A binder for this site on the nitrogen regulatory protein GlnK1 faces a mixed chemical problem. Exposed strands offer backbone groups that need hydrogen-bond partners, while the side chains around them range from aromatic and aliphatic to charged.

The target sequence is: MVAMKYVIAMIRPERLDAVKRELQKIEVSRLTVSSVSGYGAQKGYMEIYRAMEYDANLLEKIKIEIAVNDEFLEPTIEAIKTGAKGSDGYVGSGKIFVLPLENVIRIRTNETGPEAI

The starting design, a minibinder of 93 residues, is: GLTPLQQIAAKGPWKNKSDKDHIQIAHYVVEEFEKEFPDLKVNADLYVKKKTGRIIVVFDSPDGEVFVAEIKQDGSYEFEYRPDITVAFFDDN

Co-folded model of the target and the binder:
């Protein structure tokens, strides 16, 4: 059975259009977009902890979710990285998680697995 | 006695808490992680679904180990080791 993956990307809101354009280049057009609020900290950094204690705010992030067949995993990751960083290389450009995906069922046709993607 | 997290939970649901409260909750959970895993250096990322109040902290190590904690409305949580999750990208610096 062909392996499937579920890709979750947390990116800056202003980079969404660029990520979508990069994904279109590799013909990945089925994605879910939602908003989340997030914050990241490294263990042991005092300045980060001080900011969180005084004036910390969560930042809006866009969550992108994509079901892919295994052969498209690397191209999908690269498309997201390219779109999320852009040419200016912003710090905090994002994070990508990859999870195994057990099954996909296309409701209209009852196709399952890789063919349902 | 109630833990600090249980005390905050008793004062109302997570969806009604401020950003400062959510970050304070995450700080407590990070400190508890450090106590349970004192030799493991991790990054911690807080994610909040504002509409529902769902709070998740994701811990990842340089060696690729991932732990997830969902902080439930009653203030309970567990550190779930997730060897099935890969961190495929993060911004360095």
């Amino acid at each position: 059975m062909v392996a499937m993956k579920y890709v979750i990307a947390m990116i800056r809101p202003e980079r969404l259009d660029a990520v979508k354009r990069e994904l279109q280049k590799i013909e990945v057009s089925r994605l879910t977009v939602s908003s989340v609020s997030g914050y990241g900290a490294q263990k042991g950094y005092m300045e980060i902890y001080r900011a969180m204690e005084y004036d910390a705010n969560l930042l809006e992030k866009i969550k992108i979710e994509i079901a892919v067949n295994d052969e498209f995993l690397e191209p999908t990751i690269e498309a997201i990285k390219t779109g999320a960083k852009g040419s200016d290389g912003y710090v905090g450009s994002g994070k990508i998680f990859v999870l195994p995906l057990e099954n996909v069922i296309r409701i209209r046709t009852n196709e399952t697995g890789p063919e349902a993607i | 006695g109630l833990t600090p997290l249980q005390q905050i939970a008793a004062k109302g649901p997570w969806k009604n808490k401020s950003d400062k409260d959510h970050i304070q909750i995450a700080h407590y959970v990070v400190e508890e992680f450090e106590k349970e895993f004192p030799d493991l250096k991790v990054n911690a990322d807080l994610y909040v679904k504002k509409k529902t109040g769902r709070i998740i902290v994701v811990f990842d190590s340089p060696d690729g180990e991932v732990f997830v904690a969902e902080i439930k409305q009653d203030g309970s949580y567990e550190f779930e080791y997730r060897p099935d999750i890969t961190v495929a990208f993060f911004d360095d610096n």

All structures and effects described here are computed, and none rests on a binding measurement. Each trial makes one replacement in the working design, the best variant so far, and is judged against it.

## Trial 1: L46Q

In the binder's first strand, L46 pairs its backbone with target Y39 and rests against that residue. Swapping in L46Q is predicted to give a weaker binder. The variant has no reliable bound position, so its contacts are unknown. Polar glutamine is probably a poorer neighbour for the aromatic ring, and leucine stays.

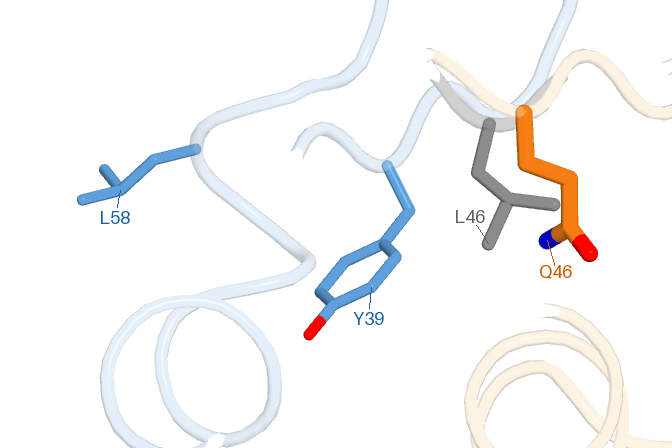
L46Q beside target Y39 and L58, with the old side chain gray, the new one orange and target residues blue. Throughout, dashed lines are the polar contacts of just the one model drawn; the text counts only contacts that most of the models share.

## Trial 2: F90I

Binder F90, in the loop after the fourth strand, lies against target K95. As a result of F90I, predicted affinity is gained. Isoleucine touches target A84, K85, S93, G94, K95 and I96 and forms a backbone hydrogen bond with G94, although binder V87, A88 and F89 give up some contacts. The smaller, branched side chain seems to fit between the target's helix and strand where the ring does not. F90I enters the working design.

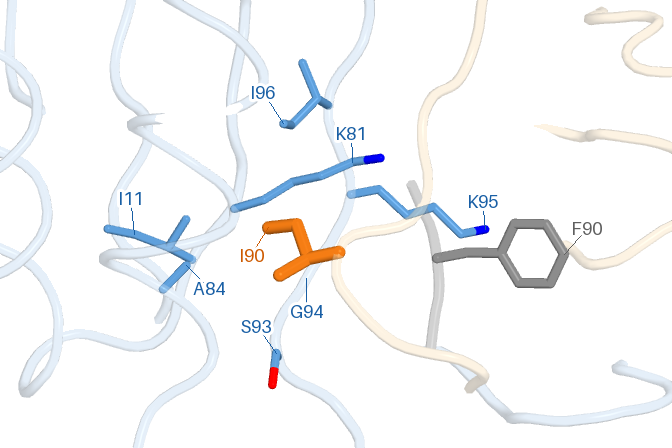
F90I among target A84, S93, G94, K95 and I96, with the old binder laid onto the new pose.

## Trial 3: R82F

Binder R82 sits in a loop and only grazes target L99. With R82F, modelled affinity worsens greatly, and no dependable docking emerges. So slight a contact does not explain the loss; arginine may instead support the binder's own structure. It is retained.

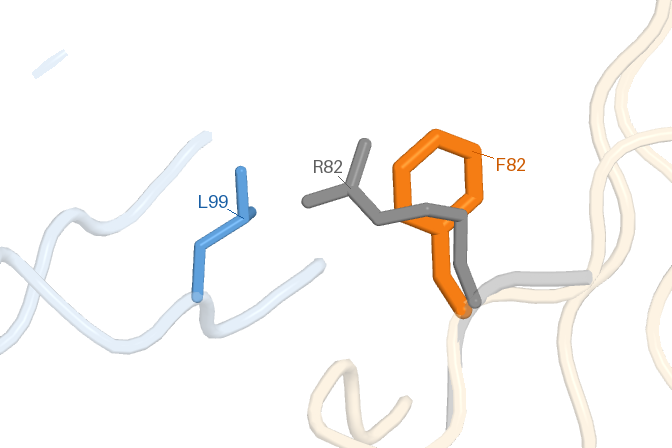
R82F near target L99.

## Trial 4: K50N

Just beyond the first strand, binder K50 leans on target S37. The computed outcome of K50N is a less stable complex. Asparagine hydrogen-bonds to S37 and binder I90 reaches target K81, while binder D19 loses target N57. The new bond may not repay the loss of lysine's long packing surface, so K50 remains.

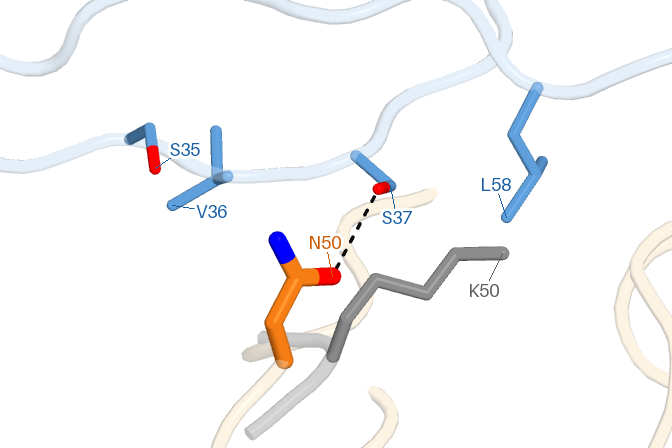
K50N alongside target S35, V36, S37 and L58.

## Trial 5: D45Y

Binder D45, in the first strand, touches target K95 and forms a salt bridge with it. Swapping in D45Y is expected to leave a far weaker binder. The variant cannot be placed on the target with confidence. Tyrosine removes the complementary charge and adds bulk, either of which could be responsible. Aspartate stays.

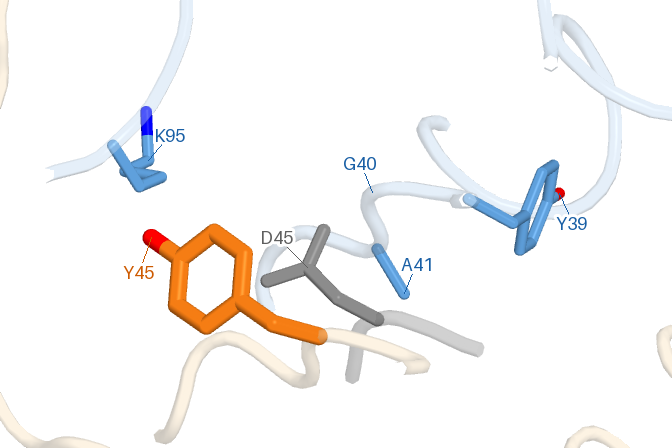
D45Y with target Y39, G40, A41 and K95.

## Trial 6: E34V

In the working design, E34 of the binder's second helix makes a salt bridge with target R50. As a result of E34V, affinity is predicted to be lost. Valine meets target Y45 instead, but this nonpolar contact apparently cannot replace the charge pair. E34 is kept.

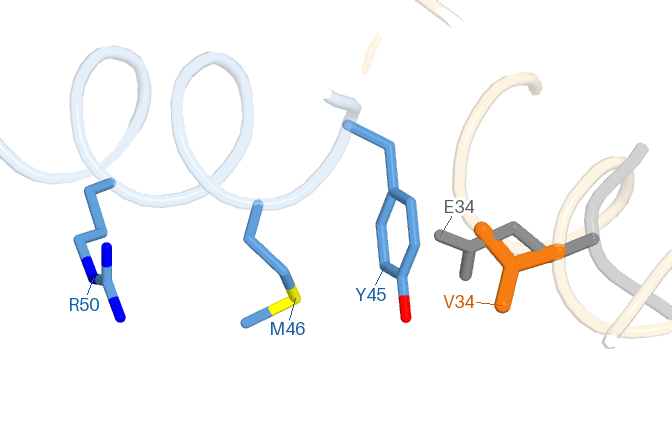
E34V near target Y45, M46 and R50.

## Trial 7: F89D

Binder F89 ends the fourth strand and now rests on target K95. With F89D, computed affinity improves. Aspartate only brushes target K81, G94 and K95, but binder Y47 gains contact with target F97, and binder I90 with K81. Removing the ring may let the interface settle, and the nearby lysines may welcome a negative charge. F89D is carried forward.

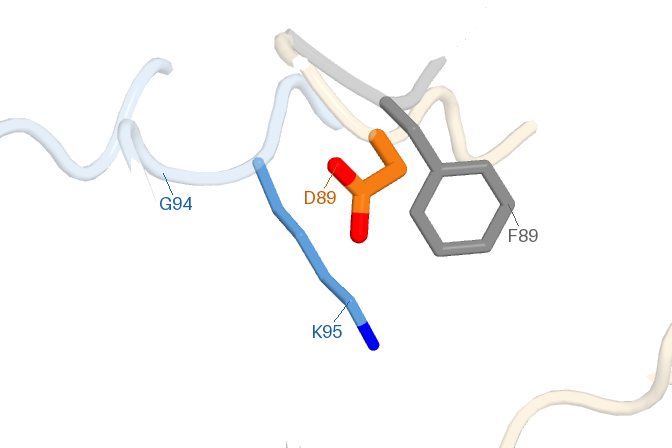
F89D beside target G94 and K95.

## Trial 8: A44W

Binder A44, in the first strand, scarcely reaches target Y39, G40 and A41. A44W is predicted to stabilize the complex. Tryptophan lies against Y39 and A41, and its backbone hydrogen-bonds with that of A41. The broad ring probably covers surface beyond alanine's reach and steadies the strand pairing. A44W joins the working design.

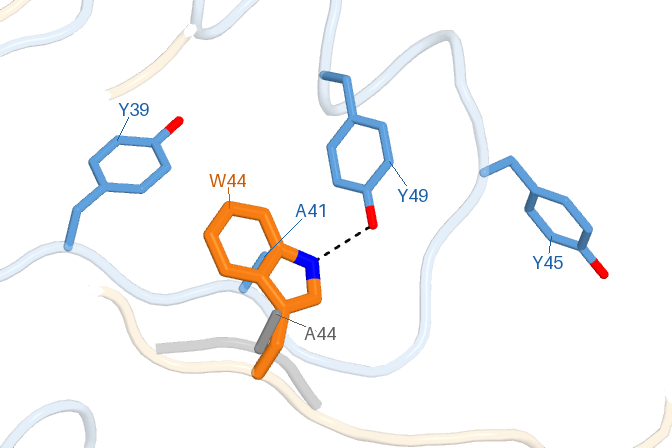
A44W among target Y39, A41, Y45 and Y49.

## Trial 9: D60P

From the second strand, binder D60 forms a salt bridge with target K95. Swapping in D60P gives a much weaker binder in the prediction. Proline holds no lasting contact, and binder K49, V58 and D91 lose their interactions with target S35, F97 and V91, respectively. Besides removing the charge, proline lacks a backbone hydrogen-bond donor and may distort the sheet. D60 stays.

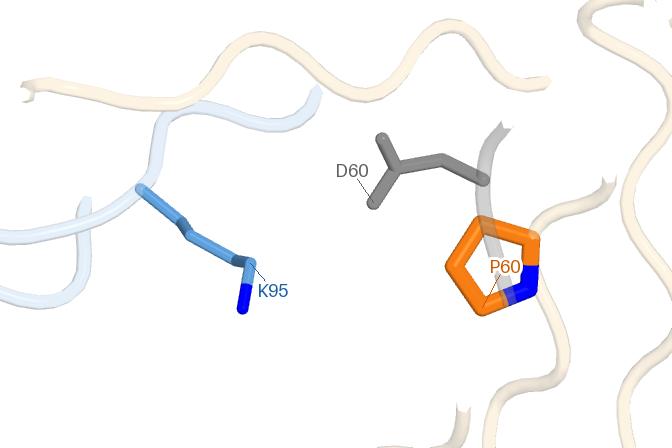
D60P near target K95.

## Trial 10: W44E

Binder W44 covers target Y39 and A41 and pairs with the A41 backbone. As a result of W44E, a great deal of predicted affinity is lost. Glutamate merely skims target Y39, A41 and M46, without the backbone bond. Binder K50 gains contacts with target S35 and V36, while binder I23 leaves Y39 and binder K49 loses its bond to S35. Like alanine, glutamate seems to lack the broad nonpolar face that suits this patch, and tryptophan is retained.

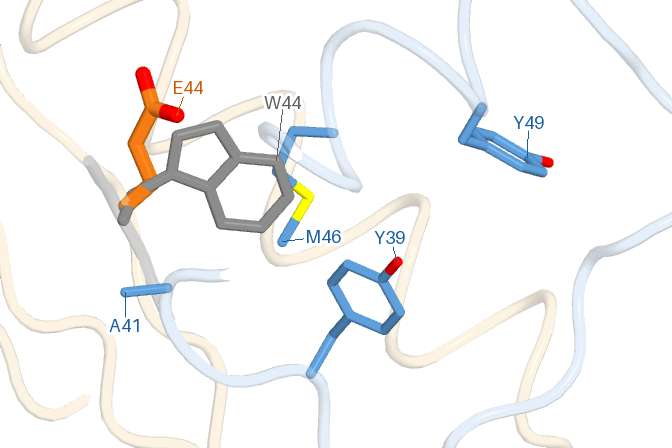
W44E among target Y39, A41, M46 and Y49.

## Trial 11: A88I

Binder A88, in the fourth strand, holds target I96 through a backbone hydrogen bond. With A88I, modelled affinity improves. Isoleucine preserves that bond and reaches target I77, while binder I90 picks up contact with target K85. The larger aliphatic group likely fills space beside the target helix. A88I is carried forward.

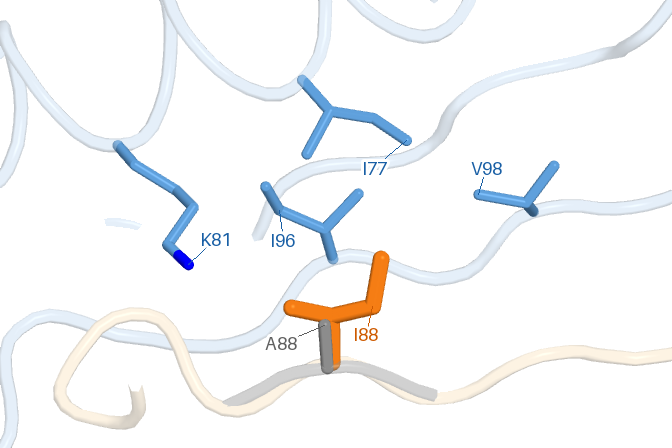
A88I with target I77, K81, I96 and V98.

## Trial 12: D19H

Binder D19, in the second helix, touches target L58 and hydrogen-bonds to its backbone. The predicted outcome of D19H is a destabilized complex. Histidine keeps these interactions, but binder K49 loses its bond to target S35, and binder K50 parts from target S37. The ring may nudge that stretch of the binder out of place. D19 remains.

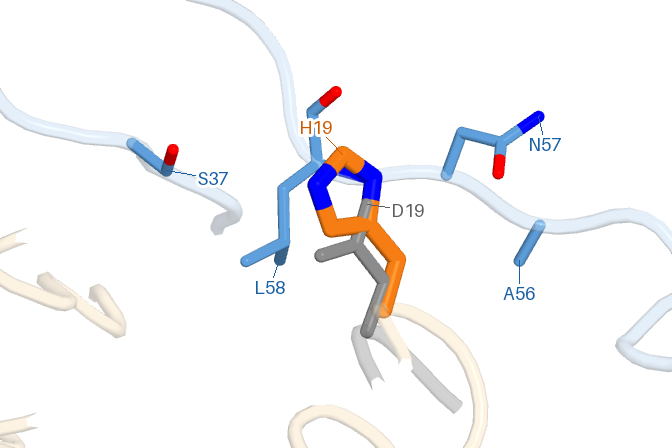
D19H beside target S37, A56, N57 and L58.

## Trial 13: N43Q

In the first strand, binder N43 rests against target Q42. Swapping in N43Q is expected to leave an about equally good binder. Glutamine keeps Q42 and hydrogen-bonds to target K95, while binder E34 and L40 engage target K43. Such polar contacts may gain little over those with water. The working design keeps N43.

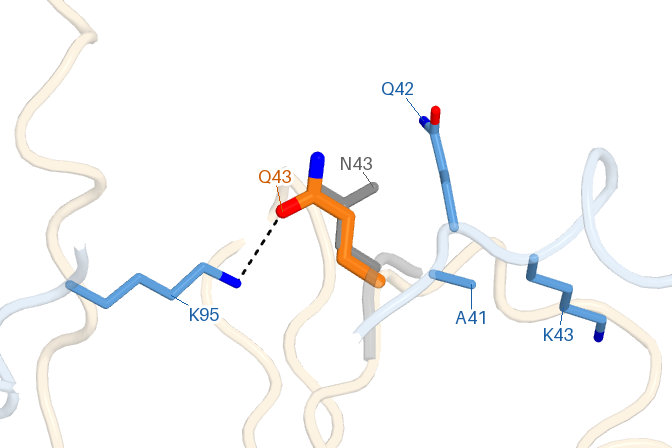
N43Q near target A41, Q42, K43 and K95.

## Trial 14: D84E

Binder D84, in the loop before the fourth strand, lies against target P100. As a result of D84E, predicted affinity is essentially neither gained nor lost. Glutamate makes the same contact, although binder I23 loses target N57. The longer acid appears to add nothing useful, so D84 stays.

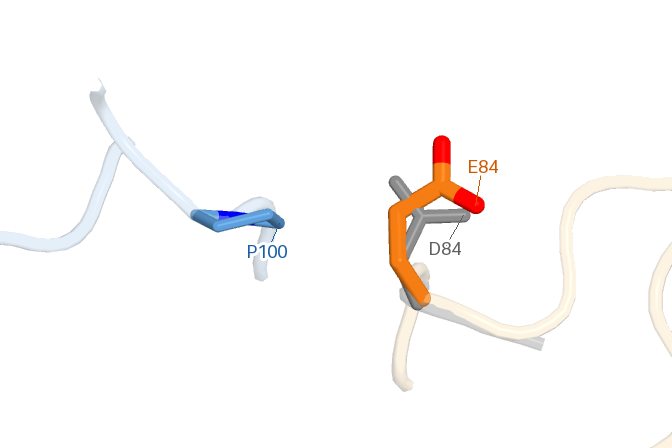
D84E beside target P100.

## Trial 15: H27K

Binder H27, in the second helix, hydrogen-bonds to target E53. With H27K, computed affinity is roughly maintained. Lysine lies against E53 and forms a salt bridge, whose benefit may be offset by desolvating and restraining a flexible side chain. Histidine is kept.

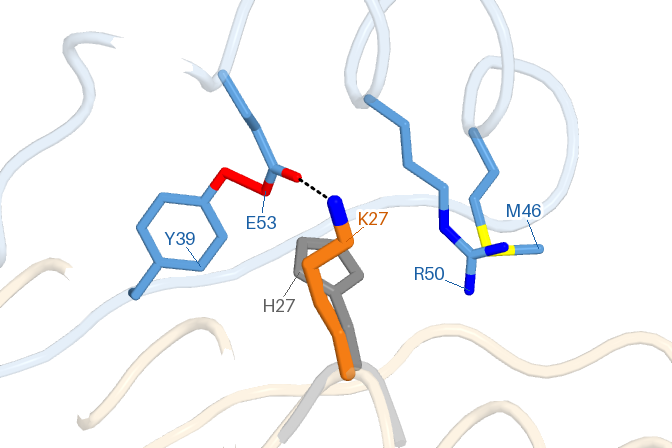
H27K with target Y39, M46, R50 and E53.

## Trial 16: N93Q

At the binder's C-terminus, N93 makes only glancing contact with target K81. N93Q is predicted to leave the complex about as stable as before. Glutamine brushes target K85 instead, and neither amide seems engaged enough to matter. N93 remains.

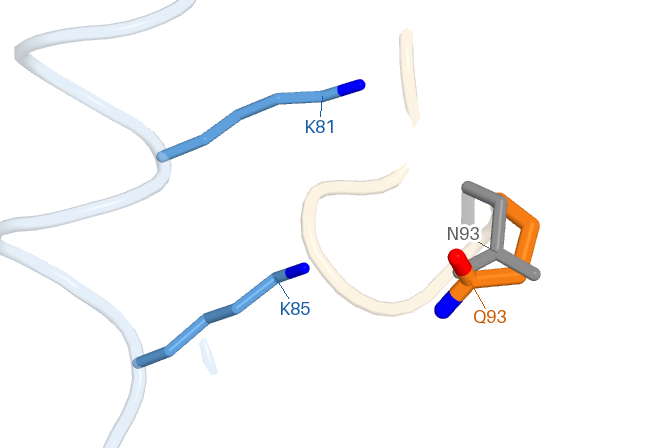
N93Q near target K81 and K85.

## What the site favors

The best design of the series carries A44W, A88I, F89D and F90I. It is predicted to bind far better than the start, with a confidently modelled interface.

Its sequence is: GLTPLQQIAAKGPWKNKSDKDHIQIAHYVVEEFEKEFPDLKVNWDLYVKKKTGRIIVVFDSPDGEVFVAEIKQDGSYEFEYRPDITVIDIDDN

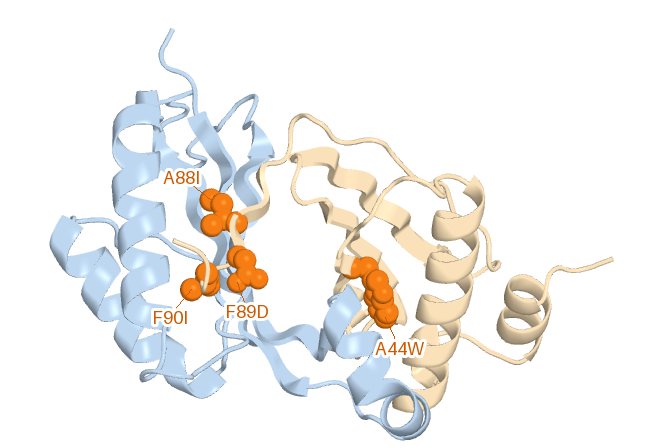
The whole final complex, with the target pale blue, the binder pale orange and side chains that differ from the start as orange spheres.

The predictions favor a binder that pairs its strands with the target's and packs nonpolar side chains around them. Binder positions 44, 46 and 48 pair with target A41, Y39 and S37, with a broad aromatic preferred at 44 and leucine preferred to glutamine at 46. Binder positions 86, 88 and 90 pair with target V98, I96 and G94. Here branched aliphatic side chains suit 88 and 90, while aspartate serves better than phenylalanine at 89.

Around this core, the predictions favor binder aspartates at 45 and 60 facing target K95, and the retention of binder D19, E34, K50 and R82. The replacements most to be avoided are an acid at 44, tyrosine at 45, proline at 60 and phenylalanine at 82. The polar exchanges tried at binder positions 27, 43, 84 and 93 make little predicted difference, so an added hydrogen bond or salt bridge is not by itself a reason to expect tighter binding.